Designing a minibinder against 3,4-dihydroxy-2-butanone 4-phosphate synthase

A loop methionine, a flexible nonpolar side chain just ahead of a run of polar residues, marked the site on the target, bacterial 3,4-dihydroxy-2-butanone 4-phosphate synthase.

Target sequence: MDFDTVEKAIEDIREGRMVIVADDEDRENEGDLVMAAAKVTPDHVNFMTKYGRGLICVALTDERADALDLPLMTQRNTDPQETAFTISVDAHRRFGVTTGISAQDRAKTIEVLTSLNSDPSDLRRPGHIFPLRAKPGGVLRRVGQTEASVDLARMADLPPVGVICEILNEDGTMARRRELKDFAVEHGLRFITVAQMVHISSQKPESYNALLRLNFQRSLESSTS

Starting 90-residue minibinder: GDDDYDNLSPEDKARMRAFIEAAFAMQLEDIEDAKAANPNVPQEDFDRWKGEFLRAARKTMAKGATMKGFKKAYVVFMKAIQLIEEAGAQ

The two are predicted to dock like this:
């Protein structure tokens, strides 16, 4: 199966388009619609609702989630594969939000989650948008779409906030690689994997610097000889 | 994934159940609000679409209130909203 390059996906993300990100076939074997939260419009939310059909989640850094008082749903970190849900949210009515379910209301909620000027009182709890906490270190720490969406936004020079929506078939089952490829062709979307993102990220200077610090630490441990 | 549910502590299972229950209650209110905003939608159609959501929600709660079940019910919920709004626009 031919995937697009991560570089082409980053260009699409930067321009406010969605891409499909698939995880490994021997993990969940799922695909998500992914875009940068800073570029979301009501039309994007409507598209995700009609064609993706999954929950619309917003992947945040720990710092952003803490600033908005969005604690983890689970209190113990015993499984590195666990998706890090928080309580769901809607933007406060002062932003023009009513029930919170419309495409316009959900786009506004995503905007509030993305803005550095927002604080916890700008959100109602629960709501219709599902924040997730991305692990520090991104796809190198956890090989998942949550981390990939934040990494893609960052690589596109946008606020490090991702929007993801799992792609389900009309019958509610998860779309798999062949169905995801058909979806990508039908809607003109780039199709990449988290594995491709891990490869690219492992070659970046930050990853090289982390490796250097690990090797330096190992040198300190052996220097007493 | 829903494989992670079996590894959750009892406290985490209870928190997830409470989260899902609250979400279903809110989604039911959303369905009722959509009908109220579209009074021309035939009652029979509304009752059918609402009923499909309630069946999915009850199934999820009976099977341990997993995120997998919640995601399936969410598809039914959003379809119900879409159908009510489309019928109301007629």
């Amino acid at each position: 199966m031919d995937f697009d390059t991560v570089e082409k996906a980053i260009e699409d993300i930067r321009e406010g388009r969605m891409v499909i990100v698939a995880d490994d076939e021997d993990r969940e074997n799922e695909g998500d619609l992914v875009m940068a939260a800073a570029k979301v419009t009501p039309d994007h939310v409507n598209f995700m609702t009609k064609y993706g059909r999954g929950l619309i989640c917003v992947a945040l850094t720990d710092e952003r989630a803490d600033a908005l008082d969005l604690p983890l749903m689970t209190q113990r970190n015993t499984d590195p594969q666990e998706t890090a849900f928080t309580i769901s949210v809607d933007a406060h009515r002062r932003f023009g939000v009513t029930t919170g379910i419309s495409a316009q209301d959900r786009a506004k909620t995503i905007e509030v989650l993305t803005s550095l000027n927002s604080d916890p009182s700008d959100l109602r709890r629960p709501g219709h948008i599902f924040p997730l906490r991305a692990k520090p270190g991104g796809v190198l720490r956890r090989v998942g779409q949550t981390e990939a969406s934040v990494d893609l936004a960052r690589m596109a020079d946008l606020p490090p906030v991702g929007v993801i929506c799992e792609i389900l078939n009309e019958d509610g089952t998860m779309a798999r690689r062949r169905e995801l490829k058909d979806f990508a062709v039908e809607h003109g979307l780039r199709f990449i994997t988290v594995a491709q993102m891990v490869h690219i990220s492992s070659q970046k200077p930050e990853s090289y610097n982390a490796l250097l610090r690990l090797n330096f630490q190992r040198s300190l441990e052996s220097s007493t000889s | 994934g829903d494989d992670d549910y079996d590894n959750l502590s009892p406290e985490d299972k209870a928190r997830m159940r409470a989260f899902i229950e609250a979400a279903f209650a809110m989604q039911l209110e959303d369905i009722e609000d959509a009908k109220a905003a579209n009074p021309n939608v035939p009652q029979e159609d509304f009752d059918r679409w609402k009923g499909e959501f309630l069946r999915a929600a009850r199934k999820t709660m009976a099977k341990g209130a997993t995120m997998k079940g919640f995601k399936k019910a969410y598809v039914v919920f959003m379809k119900a909203i879409q159908l009510i709004e489309e019928a109301g626009a007629q």

That methionine was the target's M73. The binder's helix 1 ran past it toward the target's H128, while helix 3 lay against the target's L55, F85, I101 and F130. Nothing was measured: the structures were predicted, and each effect on binding was judged from a computer model's rating of the interface. Each candidate carried replacements in the parent, the best binder design up to that point.

1. D4H was predicted to bind better than the starting design. In a binder loop, D4 had sat close to the target's D79, like charge against like. Histidine instead rested against D79 and hydrogen-bonded to it, probably turning a repulsion into an attraction. This candidate became the parent.

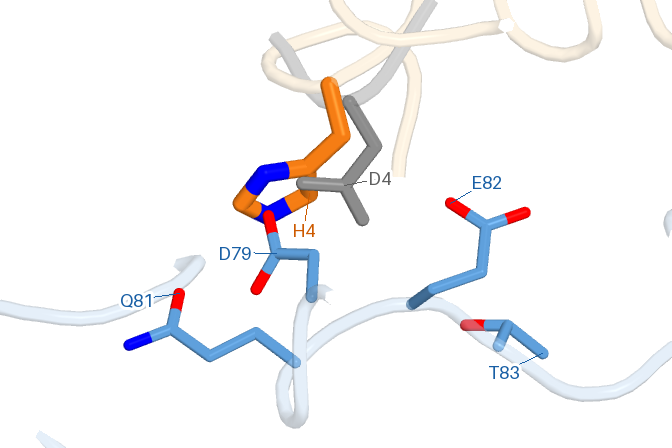
D4H, with the old side chain in gray, the new one in orange, and target residues D79, Q81, E82 and T83 in blue. In every panel, a dashed line is a polar contact in that particular model; the text goes by what most predictions agree on, which may be fewer bonds.

2. H4A + F19W was predicted to bind worse and was set aside. Alanine gave up the hydrogen bond to the target's D79 and only grazed its E82. On helix 1, F19 had touched the target's M73 and I87, whereas tryptophan met M73, S88 and F130. The effects of the two replacements could not be separated.

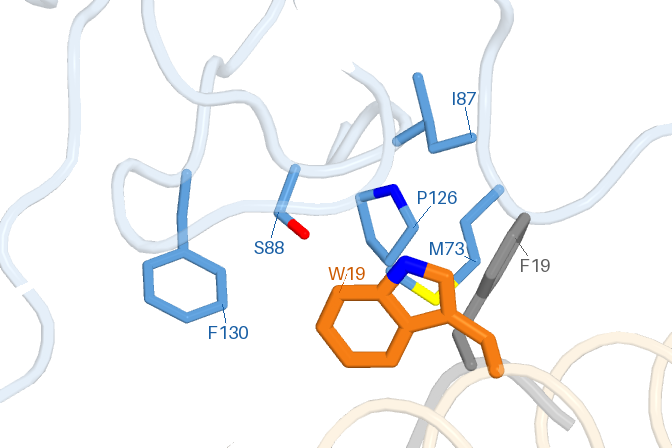
F19W among target residues M73, I87, S88, P126 and F130.

3. With F70I, predicted binding was far worse. The helix 3 phenylalanine had lain against the target's L55 and F130, and without it the binder could not be placed reliably. A shorter, branched side chain presumably could not cover that nonpolar patch as the ring had. F70 stayed.

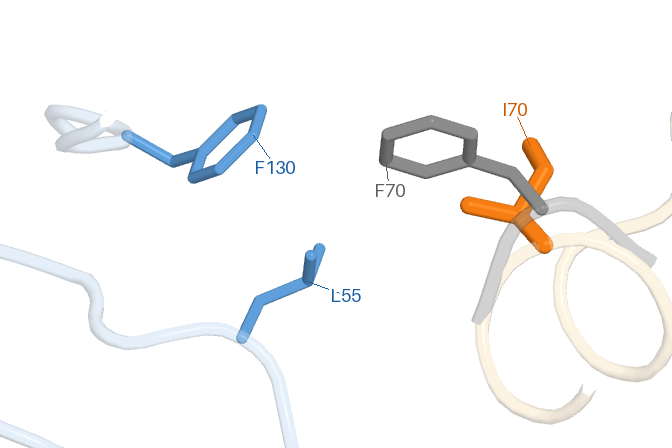
F70I laid onto the parent's pose, beside target residues L55 and F130.

4. L8N + R15F was also predicted to bind far worse, and neither replacement was kept. The binder's loop residue L8 had merely brushed the target's T74, while R15 on helix 1 had leaned on the target's M73 and Q75. The candidate's position was uncertain, and either change could have been responsible.

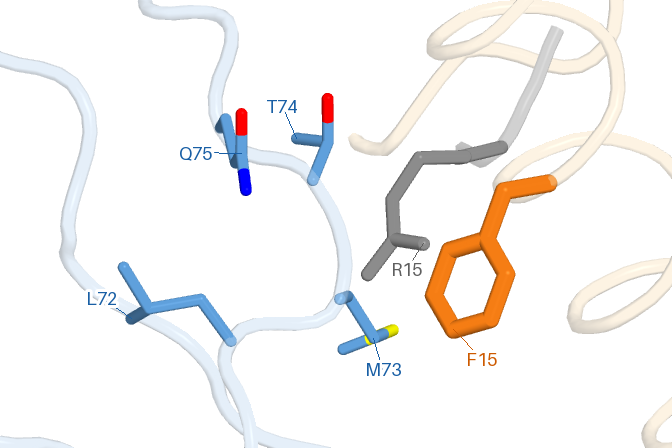
R15F with target residues L72, M73, T74 and Q75.

5. F77M gave a candidate predicted to bind far worse, so the parent stood. Methionine on helix 3 still touched the target's I101, as phenylalanine had. Elsewhere, binder Y74 gained contact with target F130, but binder H4 lost its hydrogen bond to target D79, and binder M16 left target M73. The rigid ring may have helped seat the whole binder, though the local contact did not explain the drop.

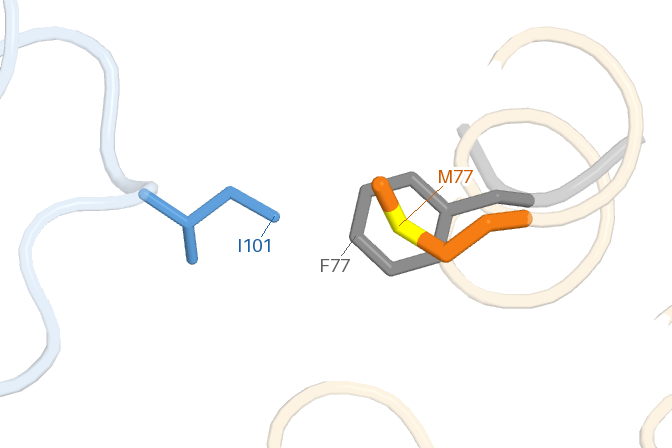
F77M next to target residue I101.

6. F19R was predicted to bind far worse and was dropped. Phenylalanine had nestled against the target's M73 and I87; with arginine, no dependable arrangement emerged. Bringing a charge into these nonpolar surroundings was the likely cost.

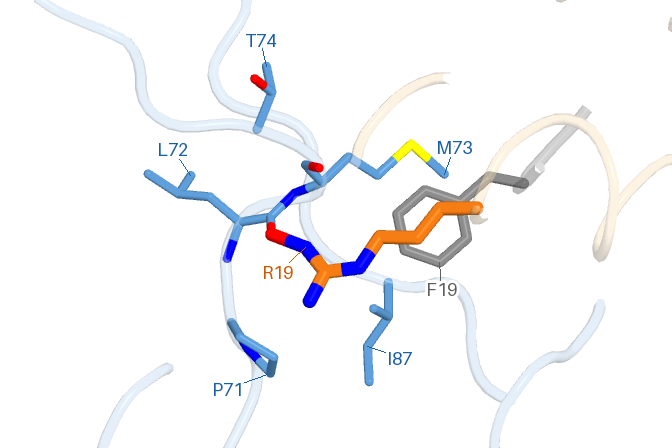
F19R with target residues P71, L72, M73, T74 and I87.

7. For D12N, the prediction was better binding, and the replacement was carried forward. On helix 1, aspartate had touched the target's T74 and hydrogen-bonded to the backbone of its Q75 and R76. Asparagine kept the T74 and Q75 contacts only, and binder F19 lost touch with target I87. A neutral amide may have suited this loop, but the contacts did not account for the gain.

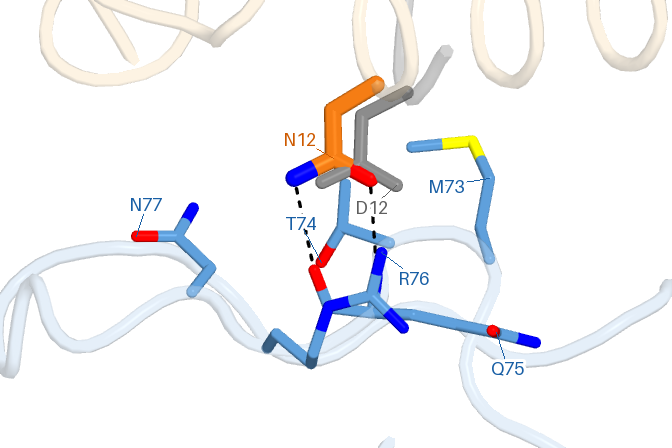
D12N along the target's residues M73 to N77.

8. M16Q was predicted to bind better and joined the parent. Both side chains at this helix 1 position rested on the target's M73, so the contacts offered no explanation. Glutamine has a similar reach with a polar tip, which might have been more comfortable near water.

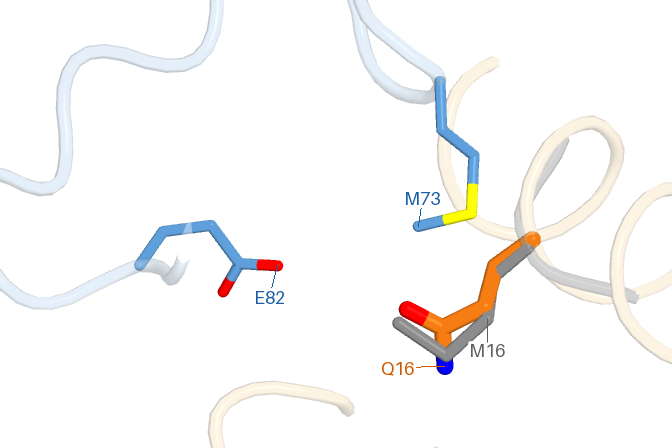
M16Q near target residues M73 and E82.

9. The M78E candidate was predicted to bind far worse. Methionine on helix 3 had lain against the target's T49, and glutamate left the binder without a trustworthy placement. Stripping water from a carboxylate is costly, which plausibly made it a poor substitute here. M78 was retained.

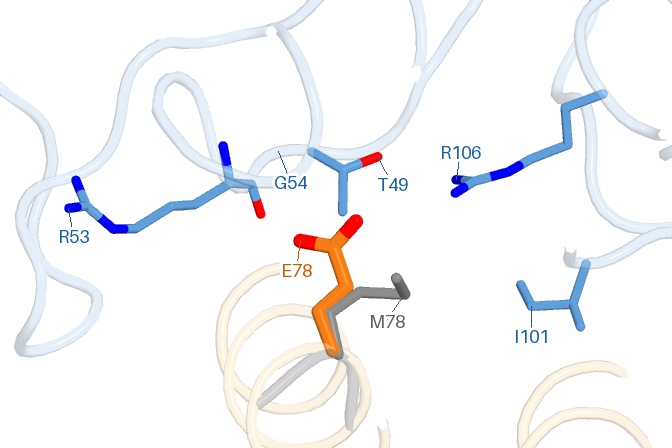
M78E overlaid on the parent's pose, with target residues T49, R53, G54, I101 and R106.

10. Y74H made predicted binding far worse and was rejected. The helix 3 tyrosine had covered the target's G54 and L55 and hydrogen-bonded to its R106; histidine kept only L55. The binder also shifted, losing the bond from its H4 to target D79 and the contact from its D30 to target I101. Histidine was probably too short to span the same surface.

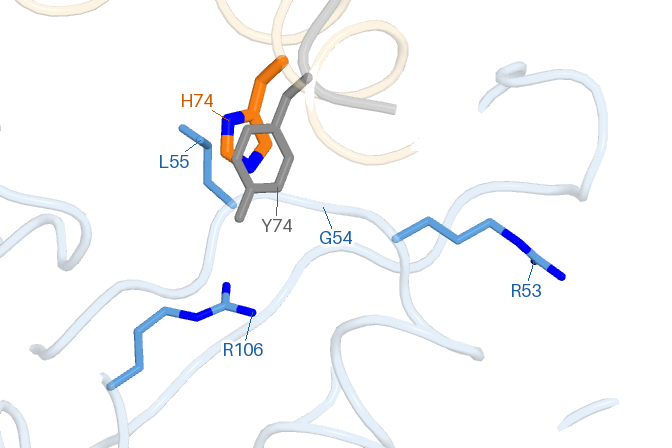
Y74H with target residues R53, G54, L55 and R106.

11. Y74N was likewise predicted to bind far worse, and tyrosine stayed. No reliable complex emerged. Although asparagine can hydrogen-bond, it presumably lacked both the broad face for the target's G54 and L55 and the length to reach its R106.

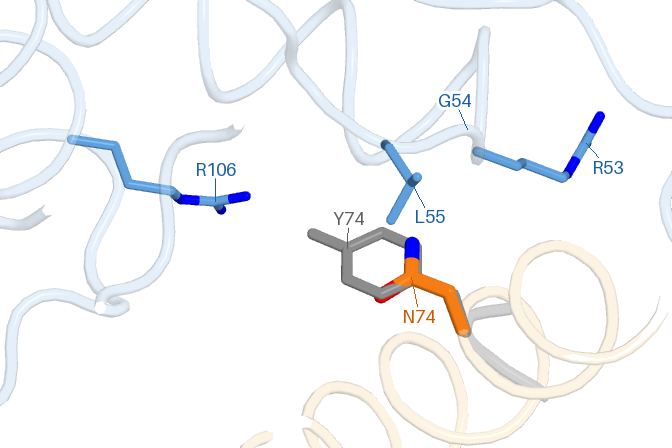
Y74N laid onto the parent's pose, among target residues R53, G54, L55 and R106.

12. With N12L, the binder was predicted to bind far worse. Leucine still touched the target's T74 but could not hydrogen-bond to the backbone of its Q75. Binder M26 and M67 gained contacts with target H128 and M73 respectively, while binder H4 lost target Q81. Both aspartate and asparagine had made the backbone bond, so its loss was the likeliest cause. N12 remained.

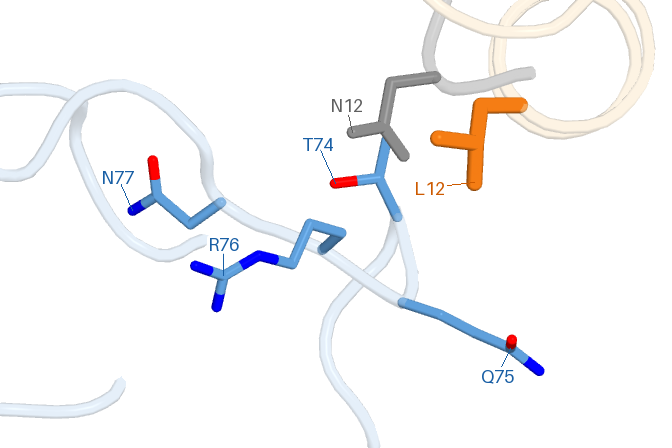
N12L beside target residues T74, Q75, R76 and N77.

13. D30W was predicted to bind far worse and was discarded. Aspartate on helix 1 had fitted against the target's I101 and H128, hydrogen-bonding to the latter. With tryptophan the binder had no clear position, perhaps because of the added bulk, the missing carboxylate, or both.

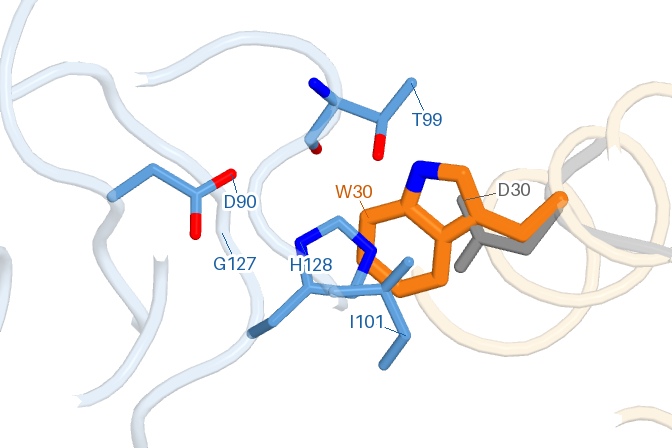
D30W among target residues D90, T99, I101, G127 and H128.

14. D30I, too, was predicted to bind far worse, leaving D30 in place. Again the binder could not be positioned with confidence. Since isoleucine is much smaller than tryptophan, the shared problem seemed to be the loss of a polar partner for the target's H128.

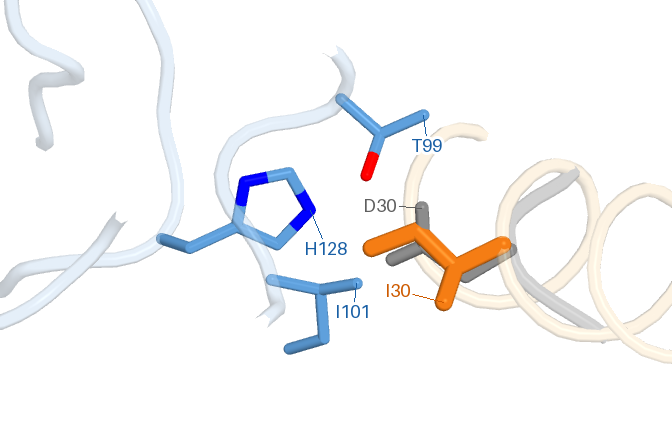
D30I with target residues T99, I101 and H128.

15. R15D + F19W was predicted to bind better and became the parent. Arginine had touched the target's M73 and Q75, hydrogen-bonding to Q75; aspartate instead met the target's T74 and bonded to the Q75 backbone. Tryptophan kept phenylalanine's contacts with target M73 and F130, and added F85 and a hydrogen bond to the T86 backbone. Binder N12 gained a bond to the backbone of target R76, and binder M26 reached target H128, while binder H4 lost its bond to target D79 and its contact with Q81. F19W had also appeared in the unsuccessful candidate 2, but the parent and partner differed, so neither replacement could be credited alone.

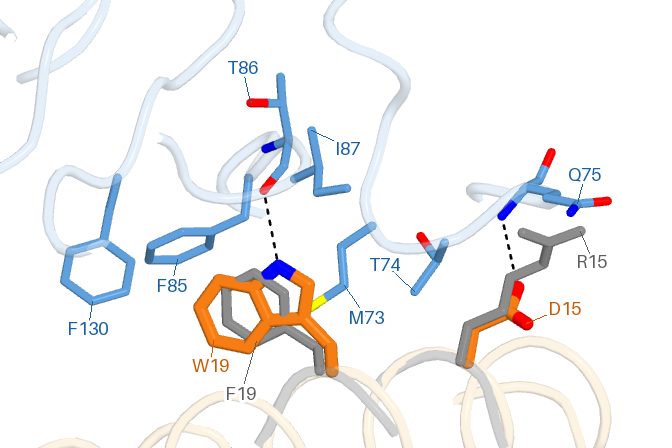
R15D + F19W with target residues M73, T74, Q75, F85, T86 and F130.

16. Y74H, repeated on the new parent, was predicted to bind worse and was not kept. Histidine again touched the target's L55 but lost G54 and the hydrogen bond to R106. The penalty was smaller than before, possibly because the revised helix 1 steadied the complex.

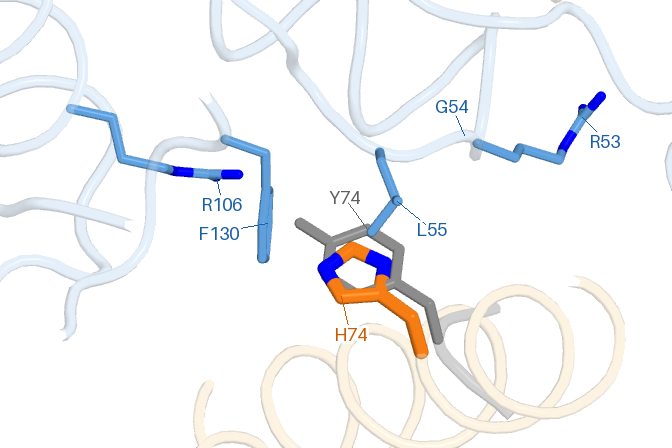
Y74H beside target residues R53, G54, L55, R106 and F130.

17. Q82R left predicted binding essentially unchanged, and the parent stood. Neither side chain at this helix 3 position made lasting contact with the target, which probably explained the indifference. Binder V75 picked up a contact with target R53, to no evident benefit.

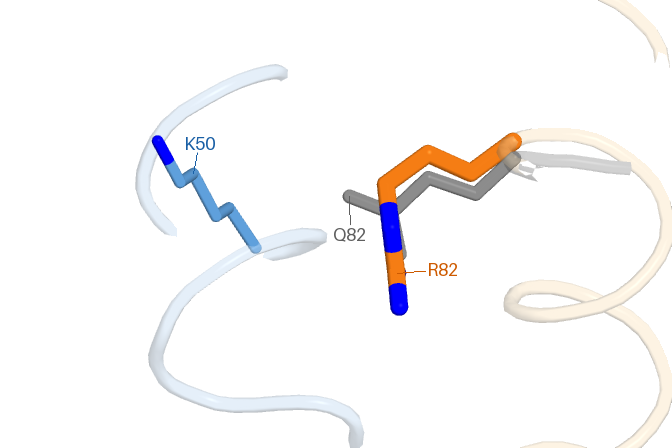
Q82R with target residue K50.

18. D15V was predicted to bind far worse, so D15 stayed. Aspartate had touched the target's T74 and bonded to the backbone of its Q75, whereas valine gave no convincing placement. Valine's side chain cannot hydrogen-bond and is poorly suited to helices, and either drawback could have mattered.

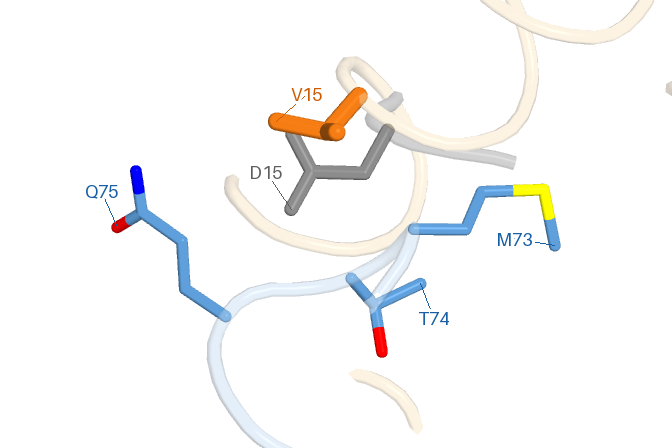
D15V next to target residues M73, T74 and Q75.

The best design overall was candidate 15, which carried D4H + D12N + R15D + M16Q + F19W. It was predicted to bind far better than the starting design, with a confidently modelled interface.

Final sequence: GDDHYDNLSPENKADQRAWIEAAFAMQLEDIEDAKAANPNVPQEDFDRWKGEFLRAARKTMAKGATMKGFKKAYVVFMKAIQLIEEAGAQ

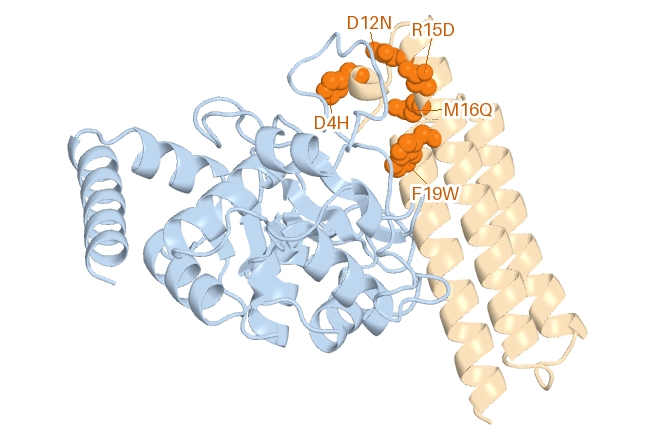
The final complex, with the target in pale blue, the binder in pale orange, and side chains that differ from the start as orange spheres.

On binder helix 1, the predictions favored small polar side chains, N12 and D15, bonding to the backbone of the target's Q75 and R76, with Q16 against the target's M73. They favored an aromatic ring at binder position 19, best as tryptophan alongside D15, and D30 as a hydrogen-bonding partner for the target's H128. At binder position 4, histidine was preferred to a negative charge near the target's D79, although its hydrogen bond did not last.

On helix 3, they favored large side chains: F70 on the target's L55 and F130, Y74 spanning its G54, L55 and R106, F77 on its I101, and methionine over glutamate at position 78. The binder's nonpolar M26, M67 and V75, and its K71 salt bridge to the target's E166, also lined the interface but were never varied. The changes to avoid, by these predictions, were shrinking or removing the helix 3 rings, placing charge at binder positions 19 or 78, and putting nonpolar side chains at positions 12, 15 or 30.